# Mutating a nanobody against a PilZ domain

Target, a PilZ domain-containing protein from Geobacteraceae: MHGKKRSDQRFTLLSKGRMDINGAHYNCLVDNISTIGALIEVTASEQKHISVGETGILNTVLLSPVKFLCKVVRINLNQVGLQFVGN

Starting nanobody (VHH): EVQLLESGGGLVQPGGSLRLSCAASGRTSSDFIMGWFRQAPGKGREFVATIIESFRRTYYGDSVKGRFTISRDNSKNTAYLQMNSLRAEDTAVYYCAADDWNSRPLTEPSGYDYWGQGTQVTVSS

Here is the predicted structure of the unmutated complex.
Amino acid sequence: MHGKKRSDQRFTLLSKGRMDINGAHYNCLVDNISTIGALIEVTASEQKHISVGETGILNTVLLSPVKFLCKVVRINLNQVGLQFVGN
Amino acid sequence: EVQLLESGGGLVQPGGSLRLSCAASGRTSSDFIMGWFRQAPGKGREFVATIIESFRRTYYGDSVKGRFTISRDNSKNTAYLQMNSLRAEDTAVYYCAADDWNSRPLTEPSGYDYWGQGTQVTVSS
Repeated sequence: MHGKKRSDQRFTLLSKGRMDINGAHYNCLVDNISTIGALIEVTASEQKHISVGETGILNTVLLSPVKFLCKVVRINLNQVGLQFVGN
Repeated sequence: EVQLLESGGGLVQPGGSLRLSCAASGRTSSDFIMGWFRQAPGKGREFVATIIESFRRTYYGDSVKGRFTISRDNSKNTAYLQMNSLRAEDTAVYYCAADDWNSRPLTEPSGYDYWGQGTQVTVSS
């Protein structure tokens, strides 16, 4: 999954977020975000409960509070790649 | 509730160093985000530094990067700000801030729900 080409424009953020998957809530850092996806970080203990293919909601604040329906498309160490769905 | 107590402020010469401490008490955890803001007379609160220990991440405002270092001792629930190469422009009231993961940005005062009373740092020639 690493090395997958990114054709979208990404923005580095200093943002906190919350990832909601299957009723569980994970504090996360939003490393970058684009119109089609995001890269977030979670703790190692949280990462153990997250699998590629799961769907969830990323909650964060850009200019205002936003929620993104997303699918987990890759996991590398504490980094979780998200693809936005139906936004 | 969480209470924050700053210490270590004072008067220092330009080029000098000072270390601020912020002790957190009450309902705290290792997941708390801790940081520092400062306010010079007639200005808003400026982001200085933040540490997220559980993510092993630190962030700094552009004006202090390379001169200030934030750290945390989780056994004491205490954050530290080591300030080196101090300048007159660093004169301000320094506020400790903490947060239990609201979704607001790390560099904004609104990103932090708990605040100390502030400690004065004065850099004068």

The site lay mainly on the target's strands, spanning L14 to R18, N27 to L29, E41 to T43 and N59 to V61, with a helix nearby. The nanobody approached it chiefly through CDR2 and CDR3. Numbering is sequential along each chain and follows no antibody scheme.

All structures and binding changes were computed, not measured. Each design mutated the best nanobody so far, called the parent, and was compared with it.

## F55->W + D99->Y

In CDR2, F55 packed against target C28, L29 and E41 to T43, while CDR3's D99 formed a salt bridge with target K16. Predicted binding was much weaker with both replaced. No reliable pose emerged, so crowding by the larger ring and loss of the charge pair were both possible causes.

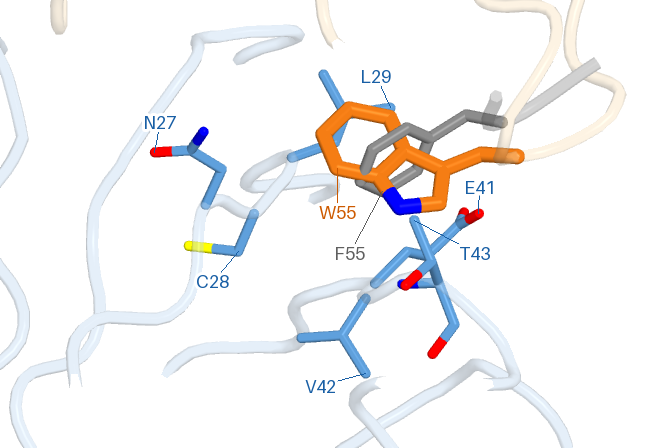
F55->W beside target N27 to L29 and E41 to T43, with the old side chain gray, the new one orange and the target blue. Here and below, any dashes link polar atoms that lie close in one sampled model; a bond that most other predictions lack is treated as absent in the text.

## P105->S + L106->F

P105 of CDR3 rested on target V61. Its neighbor L106 packed on target L14 and K16 and shared a backbone hydrogen bond with L14. This design was predicted to bind worse. Its placement was too uncertain to read contacts from, and neither mutation could be singled out.

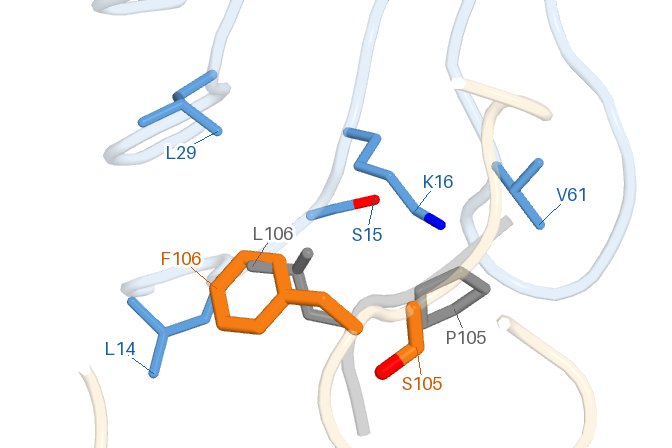
P105->S + L106->F near target L14, S15, K16 and V61.

## S103->Y

S103, in CDR3, only grazed target K16 and N59 to V61. Tyrosine left predicted binding about the same. It packed on target G17 and R18 and hydrogen-bonded to R18, but these additions brought no clear benefit, and serine stayed.

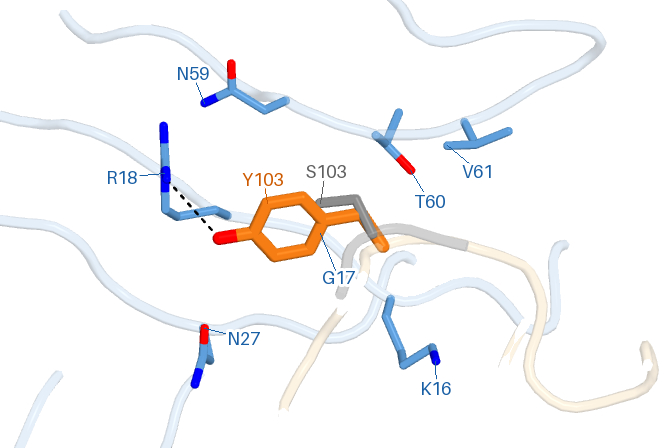
S103->Y with target K16 to R18 and N59 to V61.

## R104->Y

CDR3's R104 made a backbone hydrogen bond to target K16 and packed on V61. With tyrosine, predicted binding was stronger, and this design became the parent.

Y104 paired backbone to backbone with K16 and packed across target K16 to R18 and N59 to V61. A neutral ring probably covered these strands better than a flexible, positive arginine next to the positive K16 and R18. Nanobody S103 and P105 also gained backbone hydrogen bonds to K16, although N102 and L106 each lost a hydrogen bond.

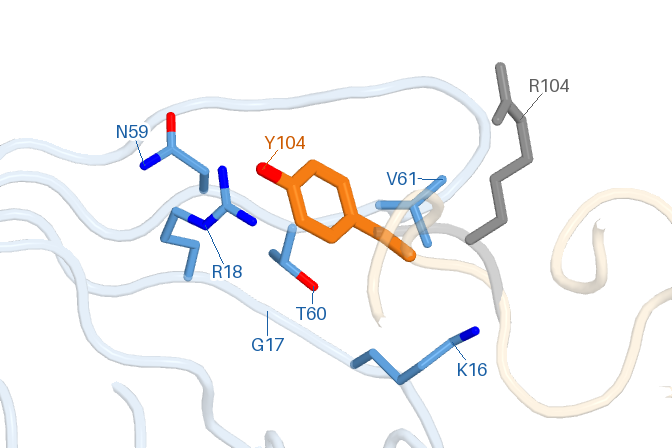
R104->Y against target K16 to R18 and N59 to V61.

## L106->F

In the new parent, L106 lay against target L14, S15 and K16. Phenylalanine alone made predicted binding much weaker. It touched the same residues, but nanobody I52 and R57 came away from target L29, and Y104 from target R18. The bulkier ring may have pushed the surrounding interface apart.

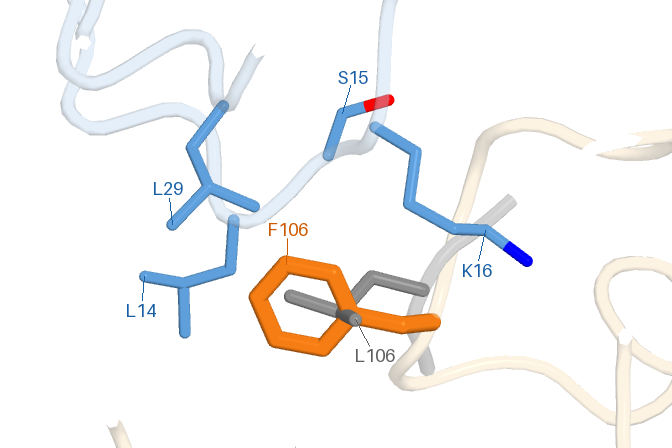
L106->F beside target L14, S15, K16 and L29.

## S54->K + R57->K

In CDR2, S54 brushed target T43, while R57 packed on target L29 and formed a salt bridge with E41. The double mutant was predicted to bind better and was carried forward.

K57 preserved arginine's contacts. K54 packed on target T43, hydrogen-bonded to the N27 backbone and made a salt bridge with E46 in the helix. A long, positive side chain suited that acidic neighbor and plausibly supplied the gain, though neither mutation was tested alone.

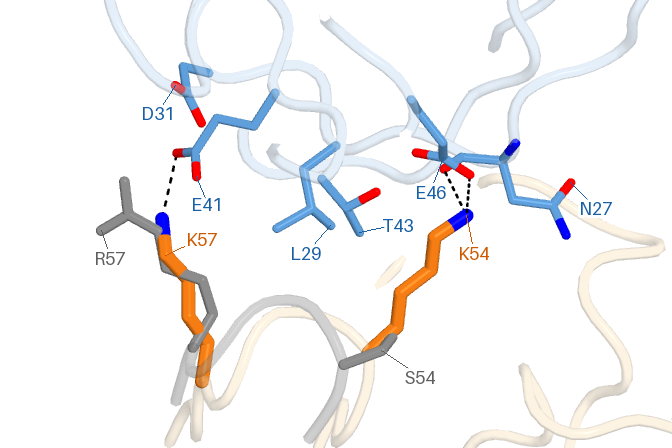
S54->K + R57->K among target N27, L29, E41, T43 and E46.

## G111->A

G111 of CDR3 hydrogen-bonded through its backbone to target K16. Predicted binding weakened with alanine. A111 made only marginal contact with K16, and nanobody Y104 lost its backbone pairing with K16 and its packing on K16 and G17. Glycine allows backbone shapes that alanine resists, so the added methyl group may have shifted the loop.

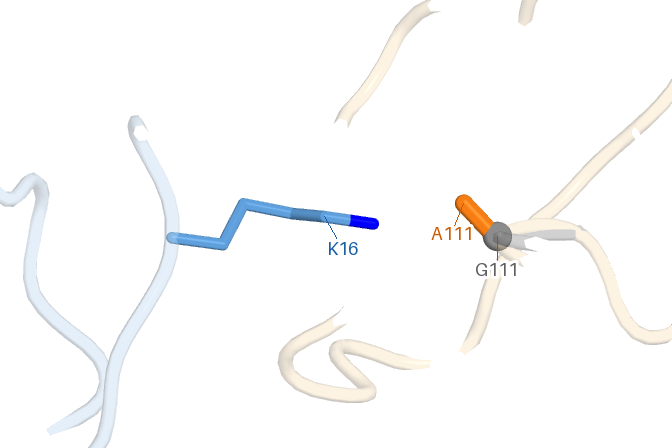
G111->A near target K16, with the old nanobody laid onto the new pose.

## F55->Y

F55 still covered target C28, L29 and E41 to T43. Adding a hydroxyl gave a design predicted to bind much worse. Y55 hydrogen-bonded to the target's N27 backbone and kept the packing except on T43. Those contacts hardly explained so large a loss; perhaps the polar tip was costly to accommodate in a snug spot.

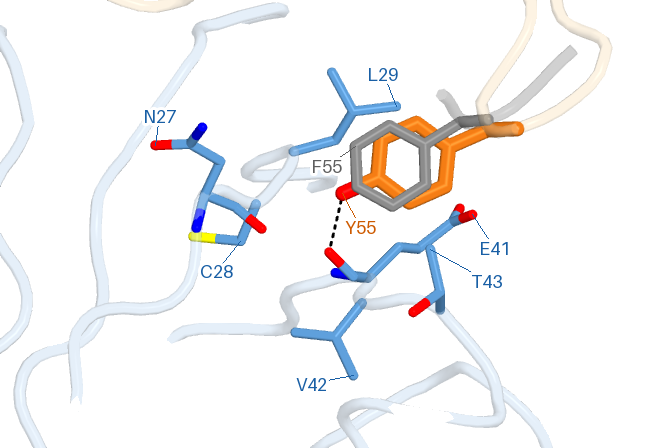
F55->Y with target N27 to L29 and E41 to T43.

## K54->V + F55->L

K54 reached target N27, T43 and E46, and F55 filled the adjoining patch. Predicted binding was weaker for this pair. V54 retained only T43, L55 touched only V42 and T43, and nanobody D31 lost a hydrogen bond to target N27. Losing either the salt bridge or the ring's broad coverage could have been responsible.

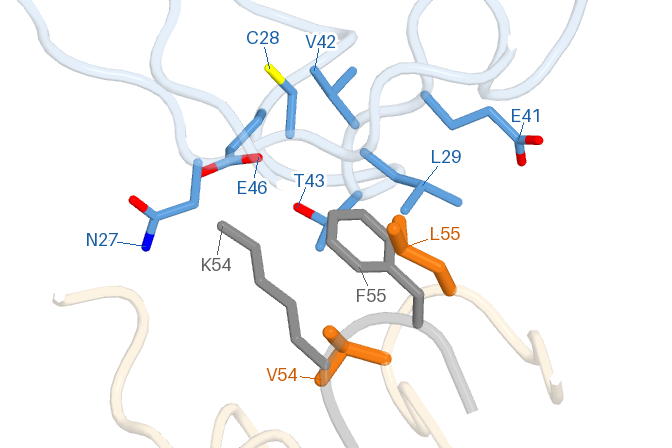
K54->V + F55->L near target N27 to L29, E41 to T43 and E46.

## L106->I

In the current parent, L106 packed on target L14 and K16. Its isomer was predicted to bind better, making this design the next parent.

I106 also reached target S15, and nanobody I52 gained packing on K16, although G111 lost its hydrogen bond there. Isoleucine branches closer to the backbone, which may have improved the fit without adding phenylalanine's bulk.

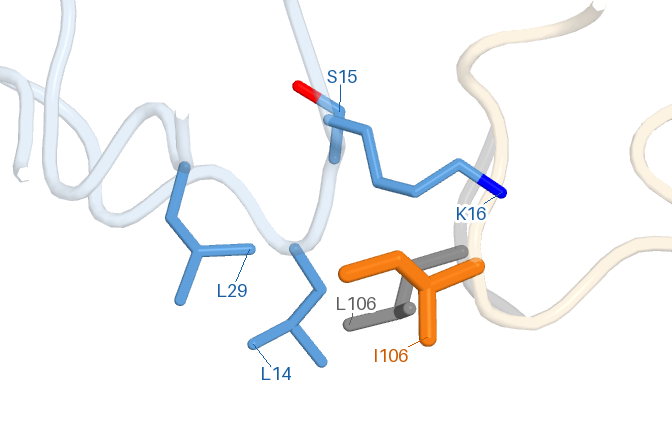
L106->I beside target L14, S15, K16 and L29.

## F55->L + Y104->R

These rings covered separate target patches: F55 at C28, L29 and E41 to T43, and Y104 at K16 to R18 and N59 to V61. Replacing both made predicted binding much weaker. L55 lost C28, while R104 kept only a backbone hydrogen bond to K16. Restoring arginine undid an earlier gain and probably contributed, but leucine's share was unknown.

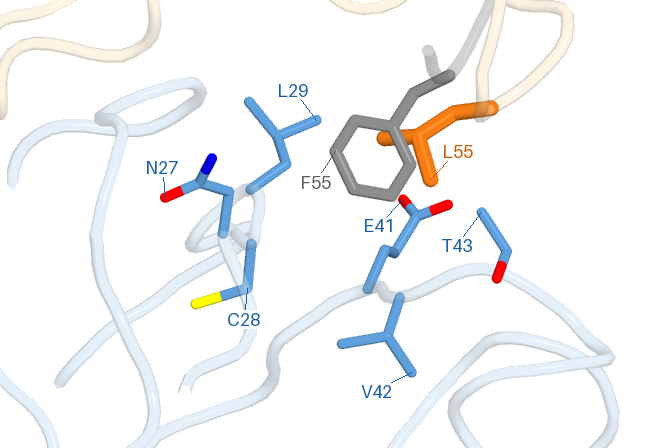
The F55->L mutation with target N27 to L29 and E41 to T43.

## I52->D + F55->Y

In CDR2, I52 packed on target K16, and F55 occupied its patch around target L29 and V42. The design was predicted to bind far worse, and no dependable pose was found. Tyrosine had already been unfavorable alone, so the effect of swapping a nonpolar side chain for an acid at 52 remained unclear.

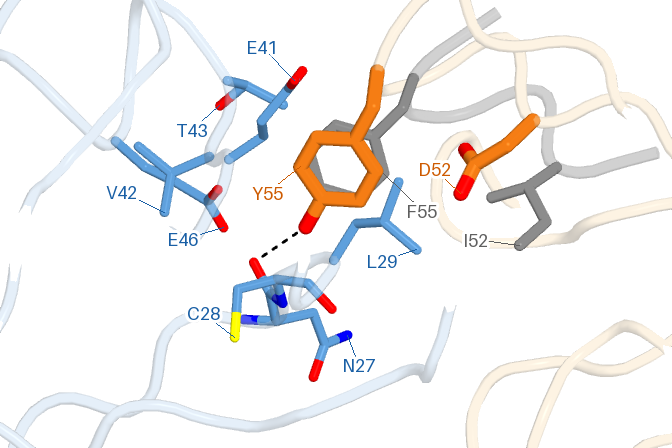
I52->D + F55->Y near target N27 to L29, E41 to T43 and E46.

## T107->F

CDR3's T107 leaned on target L14. Predicted binding was essentially unchanged with phenylalanine, and threonine was retained. The larger ring found no partner beyond L14. At target K16, nanobody G111 regained its hydrogen bond while I52 lost its packing.

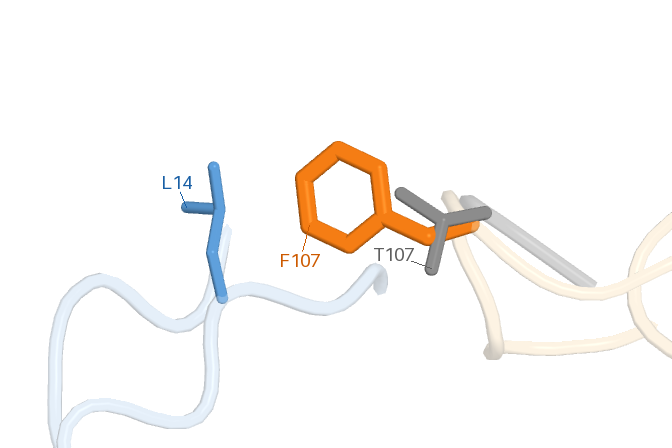
T107->F next to target L14.

## I33->V + P105->A

I33 of CDR1 packed on target K16, and P105 on target V61. With both made smaller, predicted binding was stronger, and this became the parent.

V33 now only skimmed K16, and A105 scarcely reached K16 or V61, so their contacts did not explain the gain. Less crowding or a freer CDR3 backbone might have helped, but the two mutations were not separated.

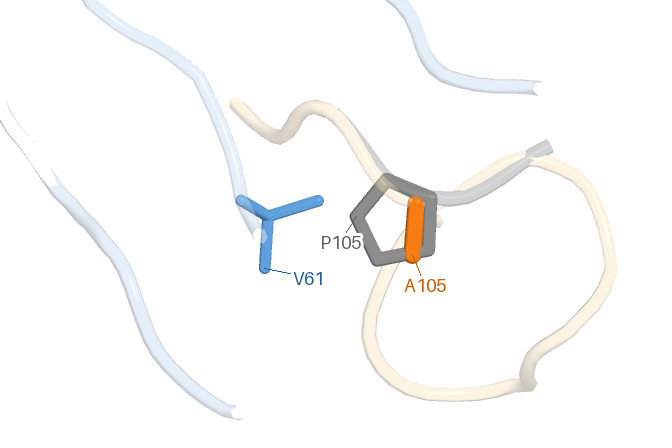
The P105->A mutation beside target V61.

## F55->I

F55 now packed on target N27 to L29, E41 and V42. Isoleucine was predicted to bind much worse. It touched L29, V42 and T43 but missed N27, C28 and E41, and nanobody D31 and W101 lost hydrogen bonds to target N27 and G17. Being nonpolar was apparently not enough without the ring's flat, wide shape.

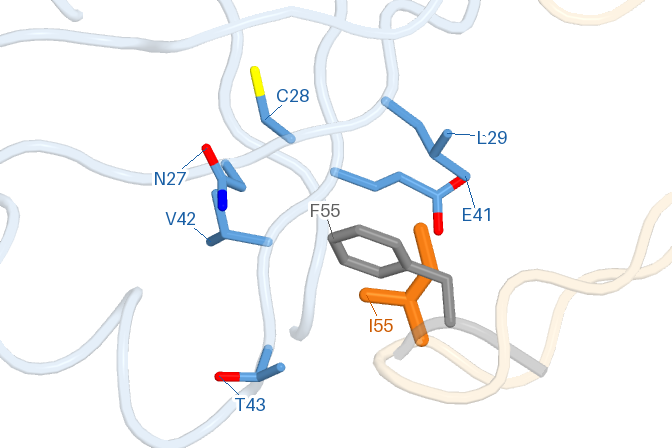
F55->I with target N27 to L29 and E41 to T43.

## S103->D

S103 made a backbone hydrogen bond to target K16. Aspartate made no appreciable difference to predicted binding, so the parent stood. D103 kept that bond without forming a salt bridge, and nanobody K57 slipped off target L29. A contact made through the backbone could explain this position's tolerance.

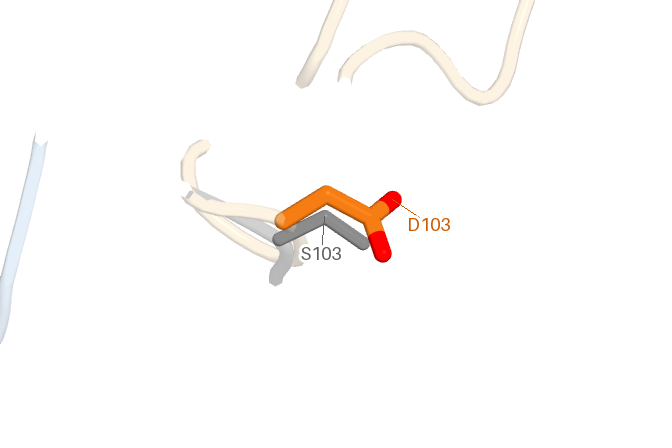
S103->D, with no target residue close enough to be drawn.

## The final design

The best design carried I33->V + S54->K + R57->K + R104->Y + P105->A + L106->I. It was predicted to bind much better than the starting nanobody, with a confidently modelled interface.

Final nanobody: EVQLLESGGGLVQPGGSLRLSCAASGRTSSDFVMGWFRQAPGKGREFVATIIEKFRKTYYGDSVKGRFTISRDNSKNTAYLQMNSLRAEDTAVYYCAADDWNSYAITEPSGYDYWGQGTQVTVSS

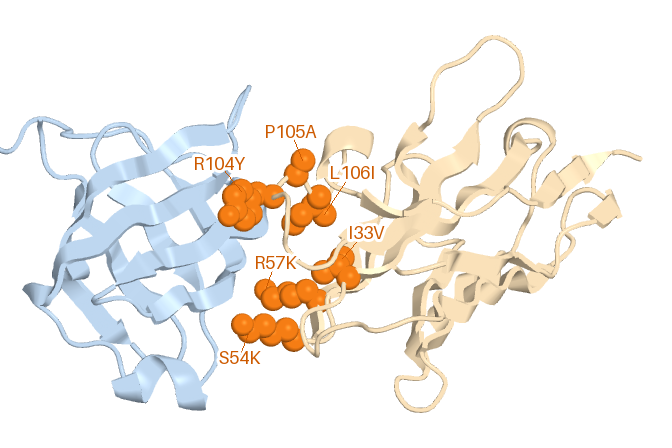
The final complex, with the target pale blue, the nanobody pale orange and the mutated side chains as orange spheres.

## What this target wants from a binder

The predictions favored two aromatic anchors: phenylalanine at 55, over target N27 to L29, E41 and V42, and tyrosine at 104, across target K16 to R18 and N59 to V61. They also favored isoleucine at 106 against target L14 to K16, and glycine at 111. Lysines at 54 and 57, facing target E46 and E41, were favored as a pair, as were the smaller V33 and A105.

Target K16 was the hub of the modelled interface, held by a salt bridge from D99, backbone bonds from S103 and Y104, and packing from I52, W101 and I106. Of these, I52 and D99 were never changed alone, and W101 was never changed.

Positions 103 and 107 accepted the substitutions tried without gain. The predictions argued against phenylalanine at 106, arginine at 104, alanine at 111 and, most consistently, replacing F55: every design that did so was predicted to bind worse.